Minibinder variants against the gamma-butyrobetaine hydroxylase-like N-terminal domain-containing protein from Cupriavidus

Target sequence: MSGGMVVPTRLELSRANGALRVYWPDGQCQSLDPGRLRPACRCAACRSKPSEAGPGDTQIVALGEMGYGVQIVFSDGHDRGIYPWPYLQALAGA

Starting binder: GQHLNPNPTDPAEGLMEMYRAERYHRREHRRHMRKLRRQLRRAKRRGDRRRARFTRFMMRLYREDFRMLMMYAQMYIAQMLAQ

Folding the sequences together gives this model.
């Protein structure tokens, strides 16, 4: 069985609660809060200073399309996080 | 709210968007590495061993991050070509 990337059919940034909603090809829909996503950023800057990943009142302000993943821009100004689909799926499943 | 549809009906459209993003990220990676190389040279000239060690650590992290993102780009390409 060949390993393939599962690509979401849709992403939405919810106005009601500020969560990222992810729709998968099998029909499942999952929500990921900014409080979970911000500390999970694995960019080089975040990995060099893991103790500074702030929980607080962080919000998602924008999404960027990257093909293999989504760029998430946070209210603290952090915009370097790219979440590949397999990683996003793992976060939603945990 | 904003929304995205990452799995377009036309795989060629998905590949074009991914190639544009990959080109942008490759340029940004080169730019970051140039900055870090300058910082490393400066630290070496000043004899600042602690800063040189930290700068080399940062360069290693950026290389690993870029390598991982390129791996995911290849997986996405394979998925789009299989459609």
């Amino acid at each position: 069985m060949s390993g393939g990337m599962v690509v979401p059919t849709r992403l939405e940034l919810s106005r009601a609660n500020g969560a990222l909603r992810v729709y998968w090809p099998d029909g499942q829909c999952q929500s990921l809060d900014p409080g979970r996503l911000r500390p999970a950023c694995r960019c080089a800057a975040c990995r060099s200073k893991p103790s500074e990943a702030g929980p607080g009142d962080t919000q998602i302000v924008a999404l960027g399309e990257m093909g293999y993943g989504v760029q998430i821009v946070f209210s603290d100004g952090h915009d370097r996080g790219i979440y590949p689909w397999p990683y996003l799926q793992a976060l939603a499943g945990a | 709210g904003q929304h995205l549809n990452p799995n377009p009906t036309d795989p060629a459209e998905g590949l074009m968007e991914m190639y544009r993003a990959e080109r942008y990220h490759r340029r940004e990676h080169r730019r970051h590495m140039r900055k870090l190389r300058r910082q490393l040279r400066r630290a070496k000239r000043r004899g600042d061993r602690r800063r040189a060690r930290f700068t080399r650590f940062m360069m290693r992290l950026y290389r690993e991050d870029f390598r991982m993102l390129m791996m995911y780009a290849q997986m996405y390409i394979a998925q789009m070509l299989a459609q």

Every gain, loss and neutral effect described here, like every structure, was computed rather than measured.

Design 1. With phenylalanine in place of Leu4 and valine in place of Asn7, the binder underperformed the starting design in silico. Both loop positions kept their contacts, and Phe4 also reached target Val70, although binder Tyr76 lost target Val7. These small shifts did not clearly explain the decline.

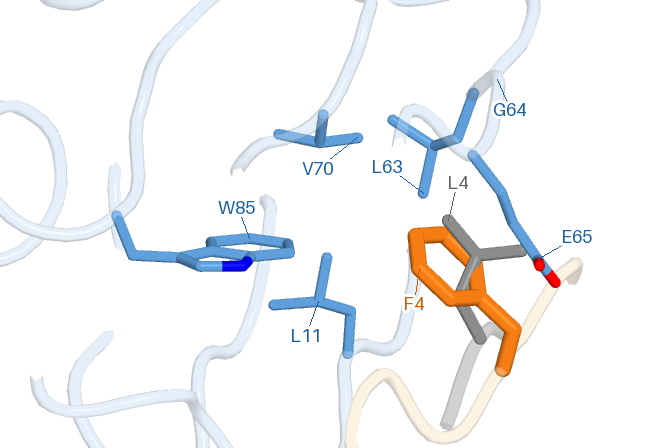
Phenylalanine (orange) in place of Leu4 (gray), with target residues including Leu11, Leu63 and Val70 in blue. These views use one predicted model apiece and draw its polar contacts as dashes; the text counts only contacts that most of the models share.

Design 2. Isoleucine in place of Glu17 and glutamate in place of Asp65 improved the modelled interface over the start, giving a new working design. In helix 1, Glu17 had put a negative charge near target Glu65, whereas Ile17 packed against that residue. In helix 2, the binder's longer Glu65 reached target Cys43 and Ala44, which aspartate had only grazed, and hydrogen-bonded to the Ala44 backbone. Less repulsion, longer reach or both may have helped.

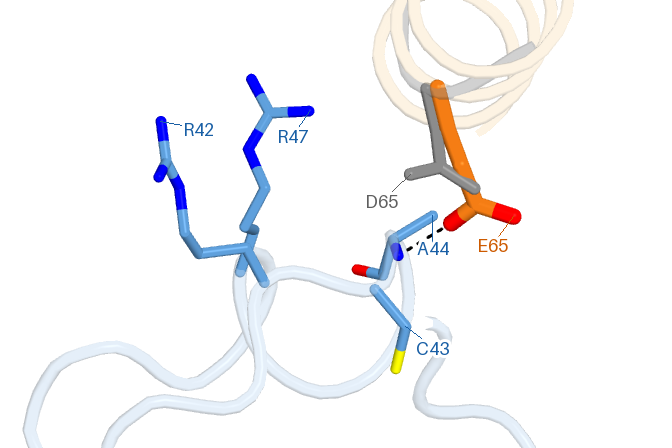
Glutamate in place of Asp65, beside target Cys43, Ala44 and Arg47.

Design 3. Lysine in place of Met58 and asparagine in place of Tyr62, both in helix 2, outperformed the working design in silico and were kept. Lys58 still lay against target Ser48. Asn62 retained target Ala44 and exchanged tyrosine's packing against target Arg80 for a hydrogen bond, plausibly a better match for that charged group, though neither mutation was tested alone.

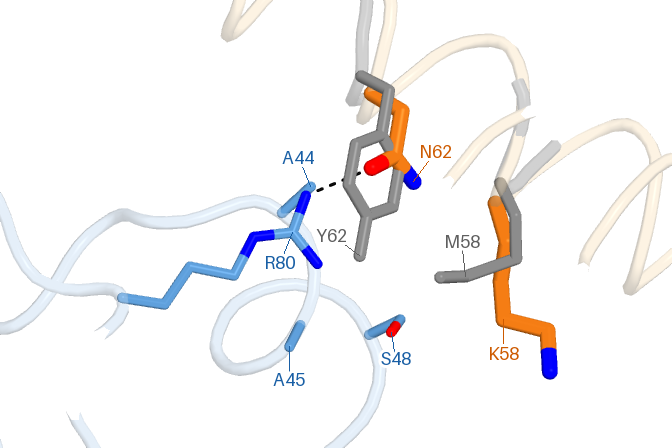
Asparagine in place of Tyr62 and lysine in place of Met58, near target Ala44, Ser48 and Arg80.

Design 4. Tyrosine in place of Phe66 and methionine in place of Ala73 left the modelled interface about level and were not adopted. In helix 2, position 66 had no lasting target contact either way, and the longer Met73 found only target Tyr68, which alanine already touched.

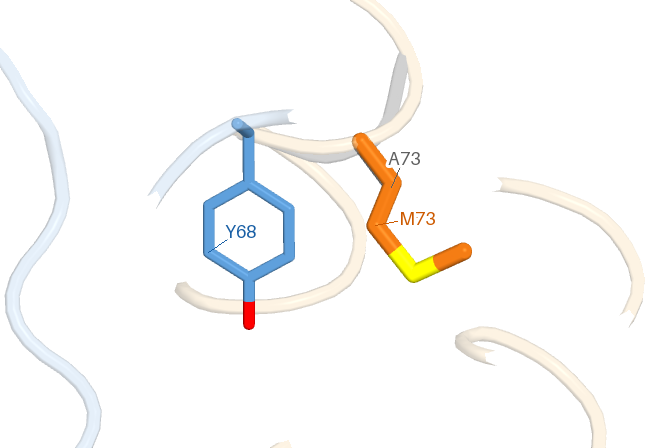
Methionine in place of Ala73, beside target Tyr68.

Design 5. Methionine in place of both Leu4 and Tyr72, with tyrosine in place of Gln79, matched the working design in silico and was set aside. Met4 added target Gly64 and Val70, while Met72 covered target Tyr68, Pro84 and Pro86 as the ring had. Near the end of helix 2, Tyr79 traded target Gly4 and Met5 for Val7.

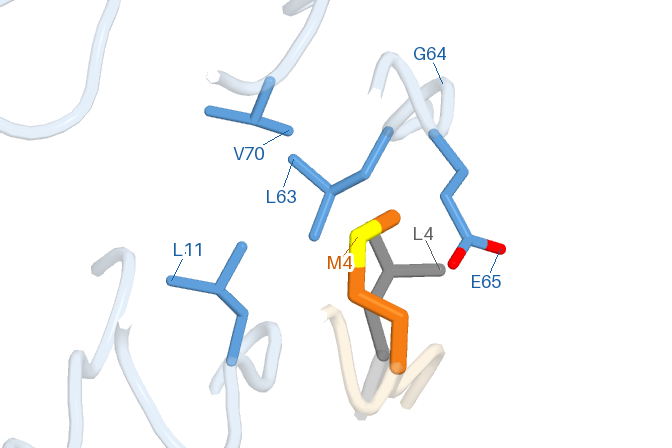
Methionine in place of Leu4, among target Leu11, Leu63, Gly64 and Val70.

Design 6. With asparagine in place of Pro6 and glycine in place of Ala21, the modelled interface deteriorated. Proline had rested against target Val7, Pro8, Arg10 and Trp85, and the polar asparagine kept only Trp85. Glycine gave up alanine's contact with target Met66 and may also have loosened helix 1. Lost nonpolar packing at either site could account for the result.

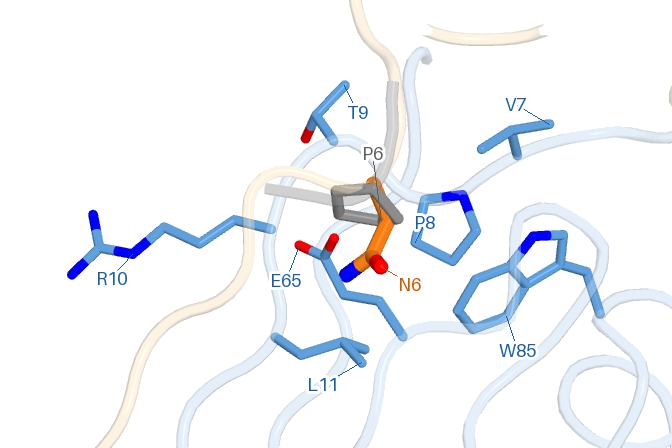
Asparagine in place of Pro6, near target Val7, Pro8, Arg10 and Trp85.

Design 7. Asparagine in place of both Gln2 and His3, with arginine in place of His32, underperformed the working design in silico. In the loop, Asn2 lost target Leu63 and Asn3 lost target Arg10. In helix 1, His32's hydrogen bond to target Arg80 gave way to two neighbouring positive charges. Repulsion there was a plausible cause, but it was not isolated.

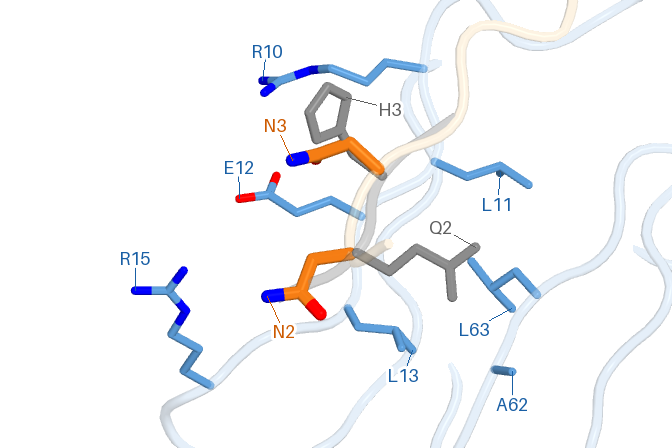
Asparagine in place of Gln2 and His3, beside target Arg10, Glu12, Leu13 and Leu63.

Design 8. Asparagine in place of Gln2, alanine in place of Met18 and glutamine in place of Glu22 improved the modelled interface, and all three entered the working design. Asn2 kept its backbone hydrogen bond to target Leu13 but lost Leu63. In helix 1, Ala18 gave up target Gly67 and Tyr68, and position 22 still made no stable contact. The benefit may have been indirect, since binder Asn5 gained a hydrogen bond to target Arg10 and binder Ile17 reached target Met66.

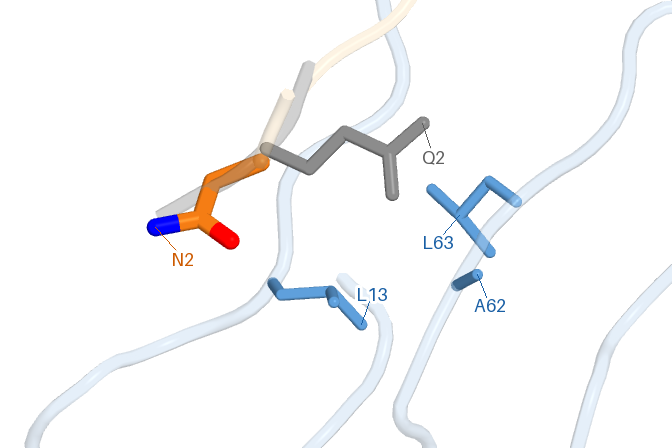
Asparagine in place of Gln2, near target Leu13, Ala62 and Leu63.

Design 9. Leucine in place of Tyr24 and tryptophan in place of His32 made little difference in silico, so the working design stood. These helix 1 positions still packed against target Met66 and Arg80, respectively, but lost their hydrogen bonds to target Gln71 and Arg80. Packing apparently could suffice here.

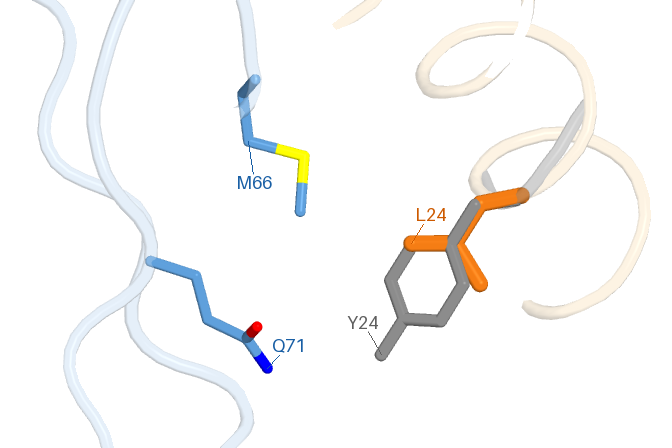
Leucine in place of Tyr24, beside target Met66 and Gln71.

Design 10. With arginine in place of Leu61 and aspartate in place of Glu64, the modelled interface held steady, and neither was kept. Arg61 lost target Ala44 and Ser48 and brought a like charge near target Arg47, while the shorter Asp64 lost the salt bridge to that arginine. The contacts did not explain why helix 2 tolerated this.

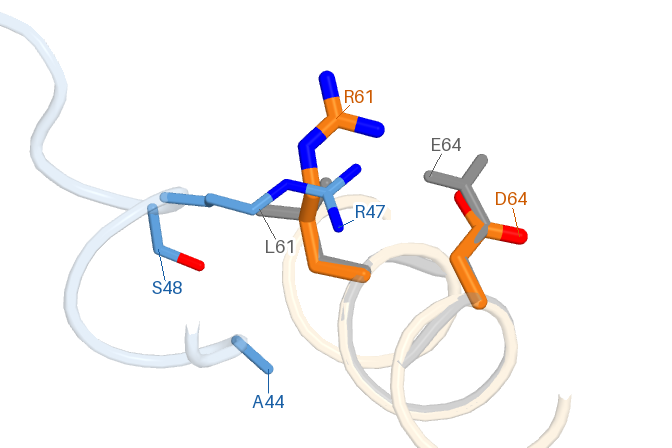
Arginine in place of Leu61 and aspartate in place of Glu64, facing target Ala44, Arg47 and Ser48.

Design 11. Valine in place of Leu61 and isoleucine in place of Gln79 tied with the working design in silico without replacing it. The smaller Val61 no longer reached target Ser48. Ile79 still touched target Met5 but lost Gly4 and the hydrogen bond to the Met5 backbone. New packing by binder Leu4 and Pro6 may have compensated.

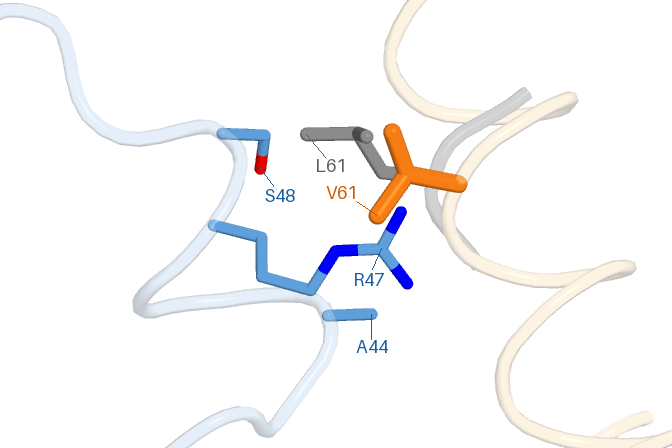
Valine in place of Leu61, near target Ala44, Arg47 and Ser48.

Design 12. Asparagine in place of His3 and glutamate in place of Leu61 were neutral in silico and were dropped. Glu61 formed a salt bridge with target Arg47 but lost Ser48, while binder positions 3 and 5 both lost target Arg10. The charge pairing either added little or was offset.

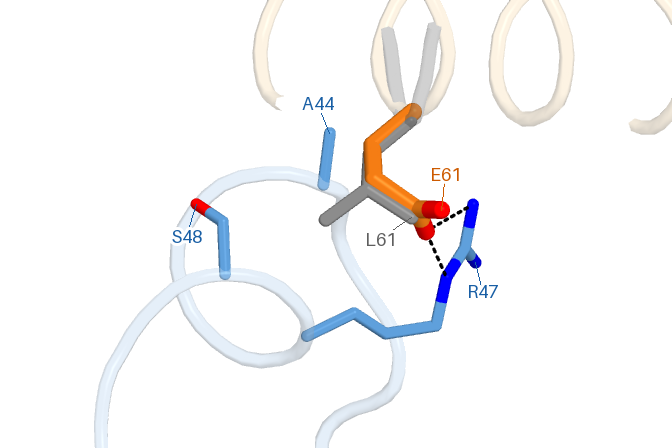
Glutamate in place of Leu61, beside target Ala44, Arg47 and Ser48.

Design 13. Phenylalanine in place of Leu4 and leucine in place of Pro6 left the modelled interface no better or worse, and were not retained. Phe4 kept its backbone bond to target Leu11 but packed only against Leu63. Leu6 traded target Arg10 for Leu11 and, having the amide hydrogen that proline lacks, could pair with the backbone of target Thr9, as it did here. Gains and losses may have cancelled.

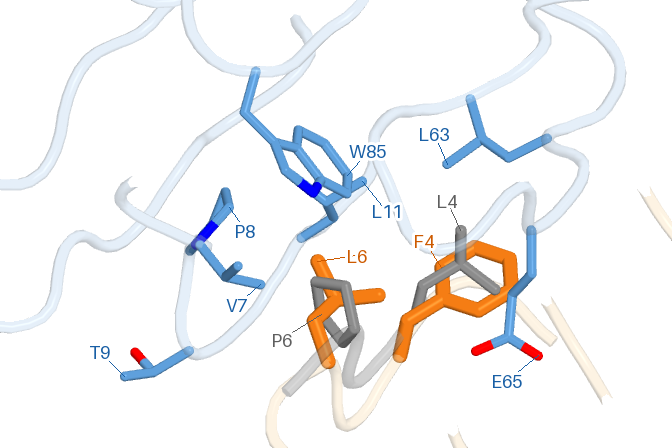
Leucine in place of Pro6 and phenylalanine in place of Leu4, among target Thr9, Leu11, Leu63 and Trp85.

Design 14. Threonine in place of Asn5, lysine in place of Arg20 and phenylalanine in place of Gln79 performed like the working design in silico and went no further. Thr5 lost the hydrogen bond to target Arg10, position 20 stayed uninvolved, and Phe79 moved from target Gly4 and Met5 to Val7. Neither original amide appeared essential.

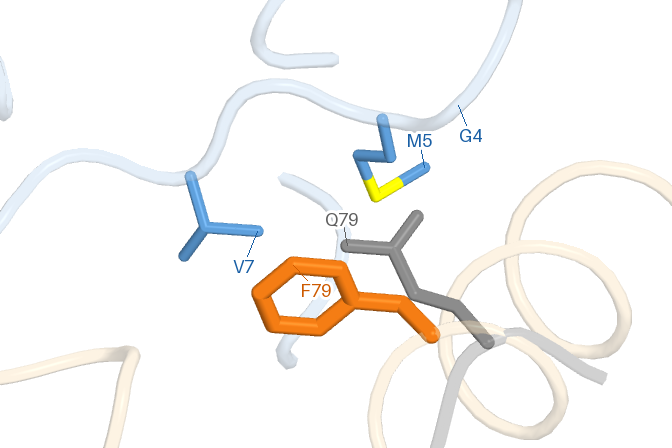
Phenylalanine in place of Gln79, near target Gly4, Met5 and Val7.

Design 15. With methionine in place of both Arg20 and Ala21, and isoleucine in place of Leu69, the modelled interface deteriorated sharply. Position 20 remained out of contact. Met21 touched target Met66 as alanine had, but binder Ile17 and Tyr24 lost that residue, suggesting crowding. Ile69, branched nearer the backbone than leucine, kept target Tyr68 but lost Ile82 and may have shared the blame.

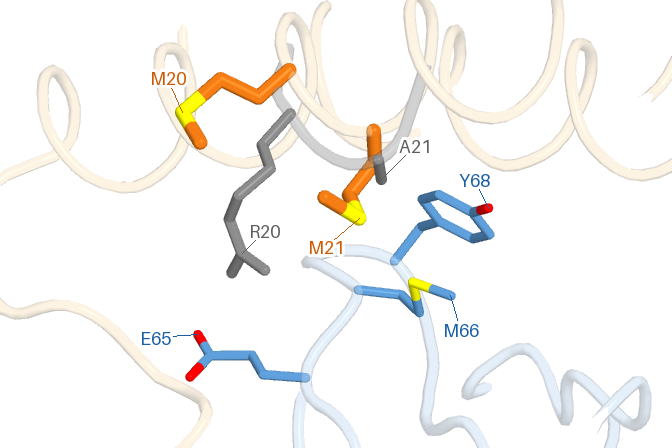
Methionine in place of Ala21 and Arg20, beside target Glu65, Met66 and Tyr68.

Design 16. Methionine in place of Ala73 and histidine in place of Gln79 had no clear effect in silico and were left out. Met73 again reached only target Tyr68. His79, like the other rings tried there, exchanged target Gly4 and Met5 for Val7, suggesting a permissive edge of the interface.

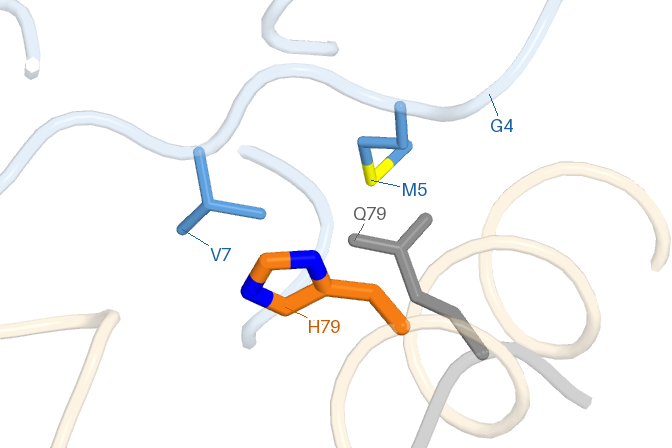
Histidine in place of Gln79, near target Gly4, Met5 and Val7.

Design 17. Tyrosine in place of Ile17 and histidine in place of Lys58 were on a par in silico with the working design, which stayed. Tyr17 kept target Glu65 and swapped Met66 for Gly67, while His58 added target Ala44 to its Ser48 contact. Lack of negative charge may have mattered more than shape at position 17.

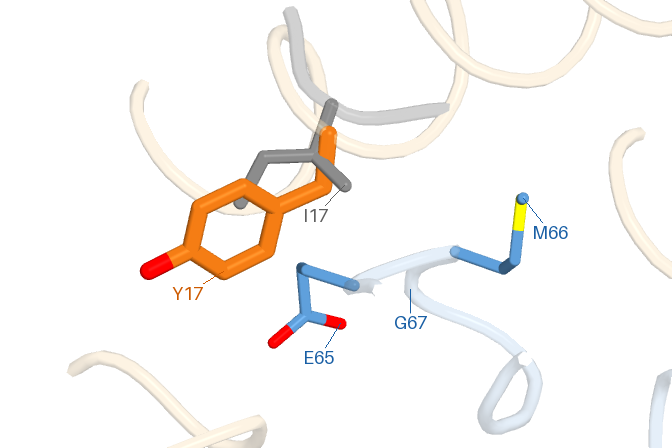
Tyrosine in place of Ile17, beside target Glu65, Met66 and Gly67.

Design 18. With isoleucine in place of Pro6 and tyrosine in place of Arg20, the modelled interface was about as good as before, and neither was adopted. Ile6 traded target Pro8 for Leu11 and gained a backbone bond to target Thr9, consistent with a site that accepted several nonpolar residues. Tyr20 found no stable partner.

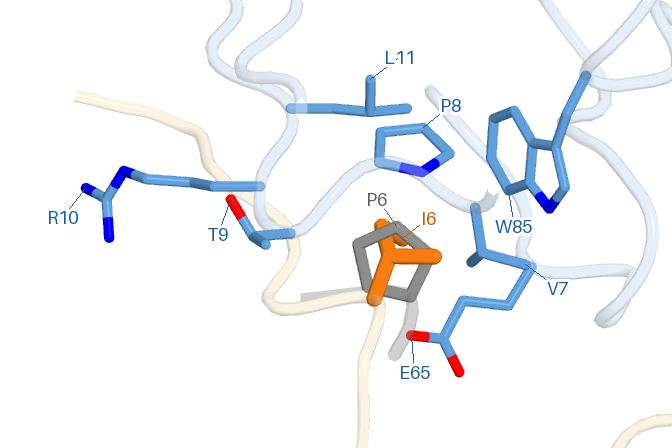
Isoleucine in place of Pro6, among target Thr9, Arg10, Leu11 and Trp85.

Design 8 was the best overall, far outperforming the start in silico with a confidently predicted interface. It differed from the start at Asn2, Ile17, Ala18, Gln22, Lys58, Asn62 and Glu65.

Final binder: GNHLNPNPTDPAEGLMIAYRAQRYHRREHRRHMRKLRRQLRRAKRRGDRRRARFTRFKMRLNREEFRMLMMYAQMYIAQMLAQ

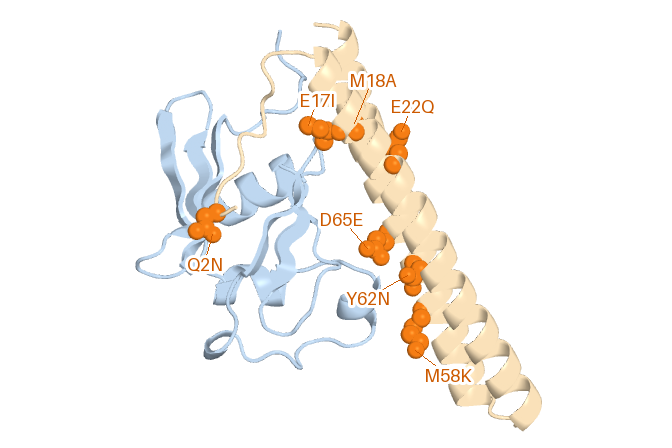
The whole final complex, with the target pale blue, the binder pale orange and side chains that differ from the start as orange spheres.

The predictions favored a binder loop whose positions 2 and 4 paired with the backbone of target Leu13 and Leu11, with a nonpolar residue at 6 against target Trp85. In helix 1, they favored an uncharged residue at 17 beside target Glu65, and a small alanine at 21 sharing target Met66 with tyrosine or leucine at 24. In helix 2, they favored Asn62 and Glu65 facing target Ala44 and Arg80, with the glutamate forming a salt bridge to that arginine in the final model. Binder Leu69, Tyr72 and Tyr76 supplied hydrophobic packing around target Tyr68, while positions 61, 73 and 79 tolerated change.

Because the mutations came in groups, the cautions remained inferences. The predictions argued against negative charge at binder position 17, arginine at 32 near target Arg80, and phenylalanine at 4 combined with valine at 7. They also disfavored stripping nonpolar contact from 6 and 21 and, most strongly, the combination that put bulk at 21 and isoleucine at 69.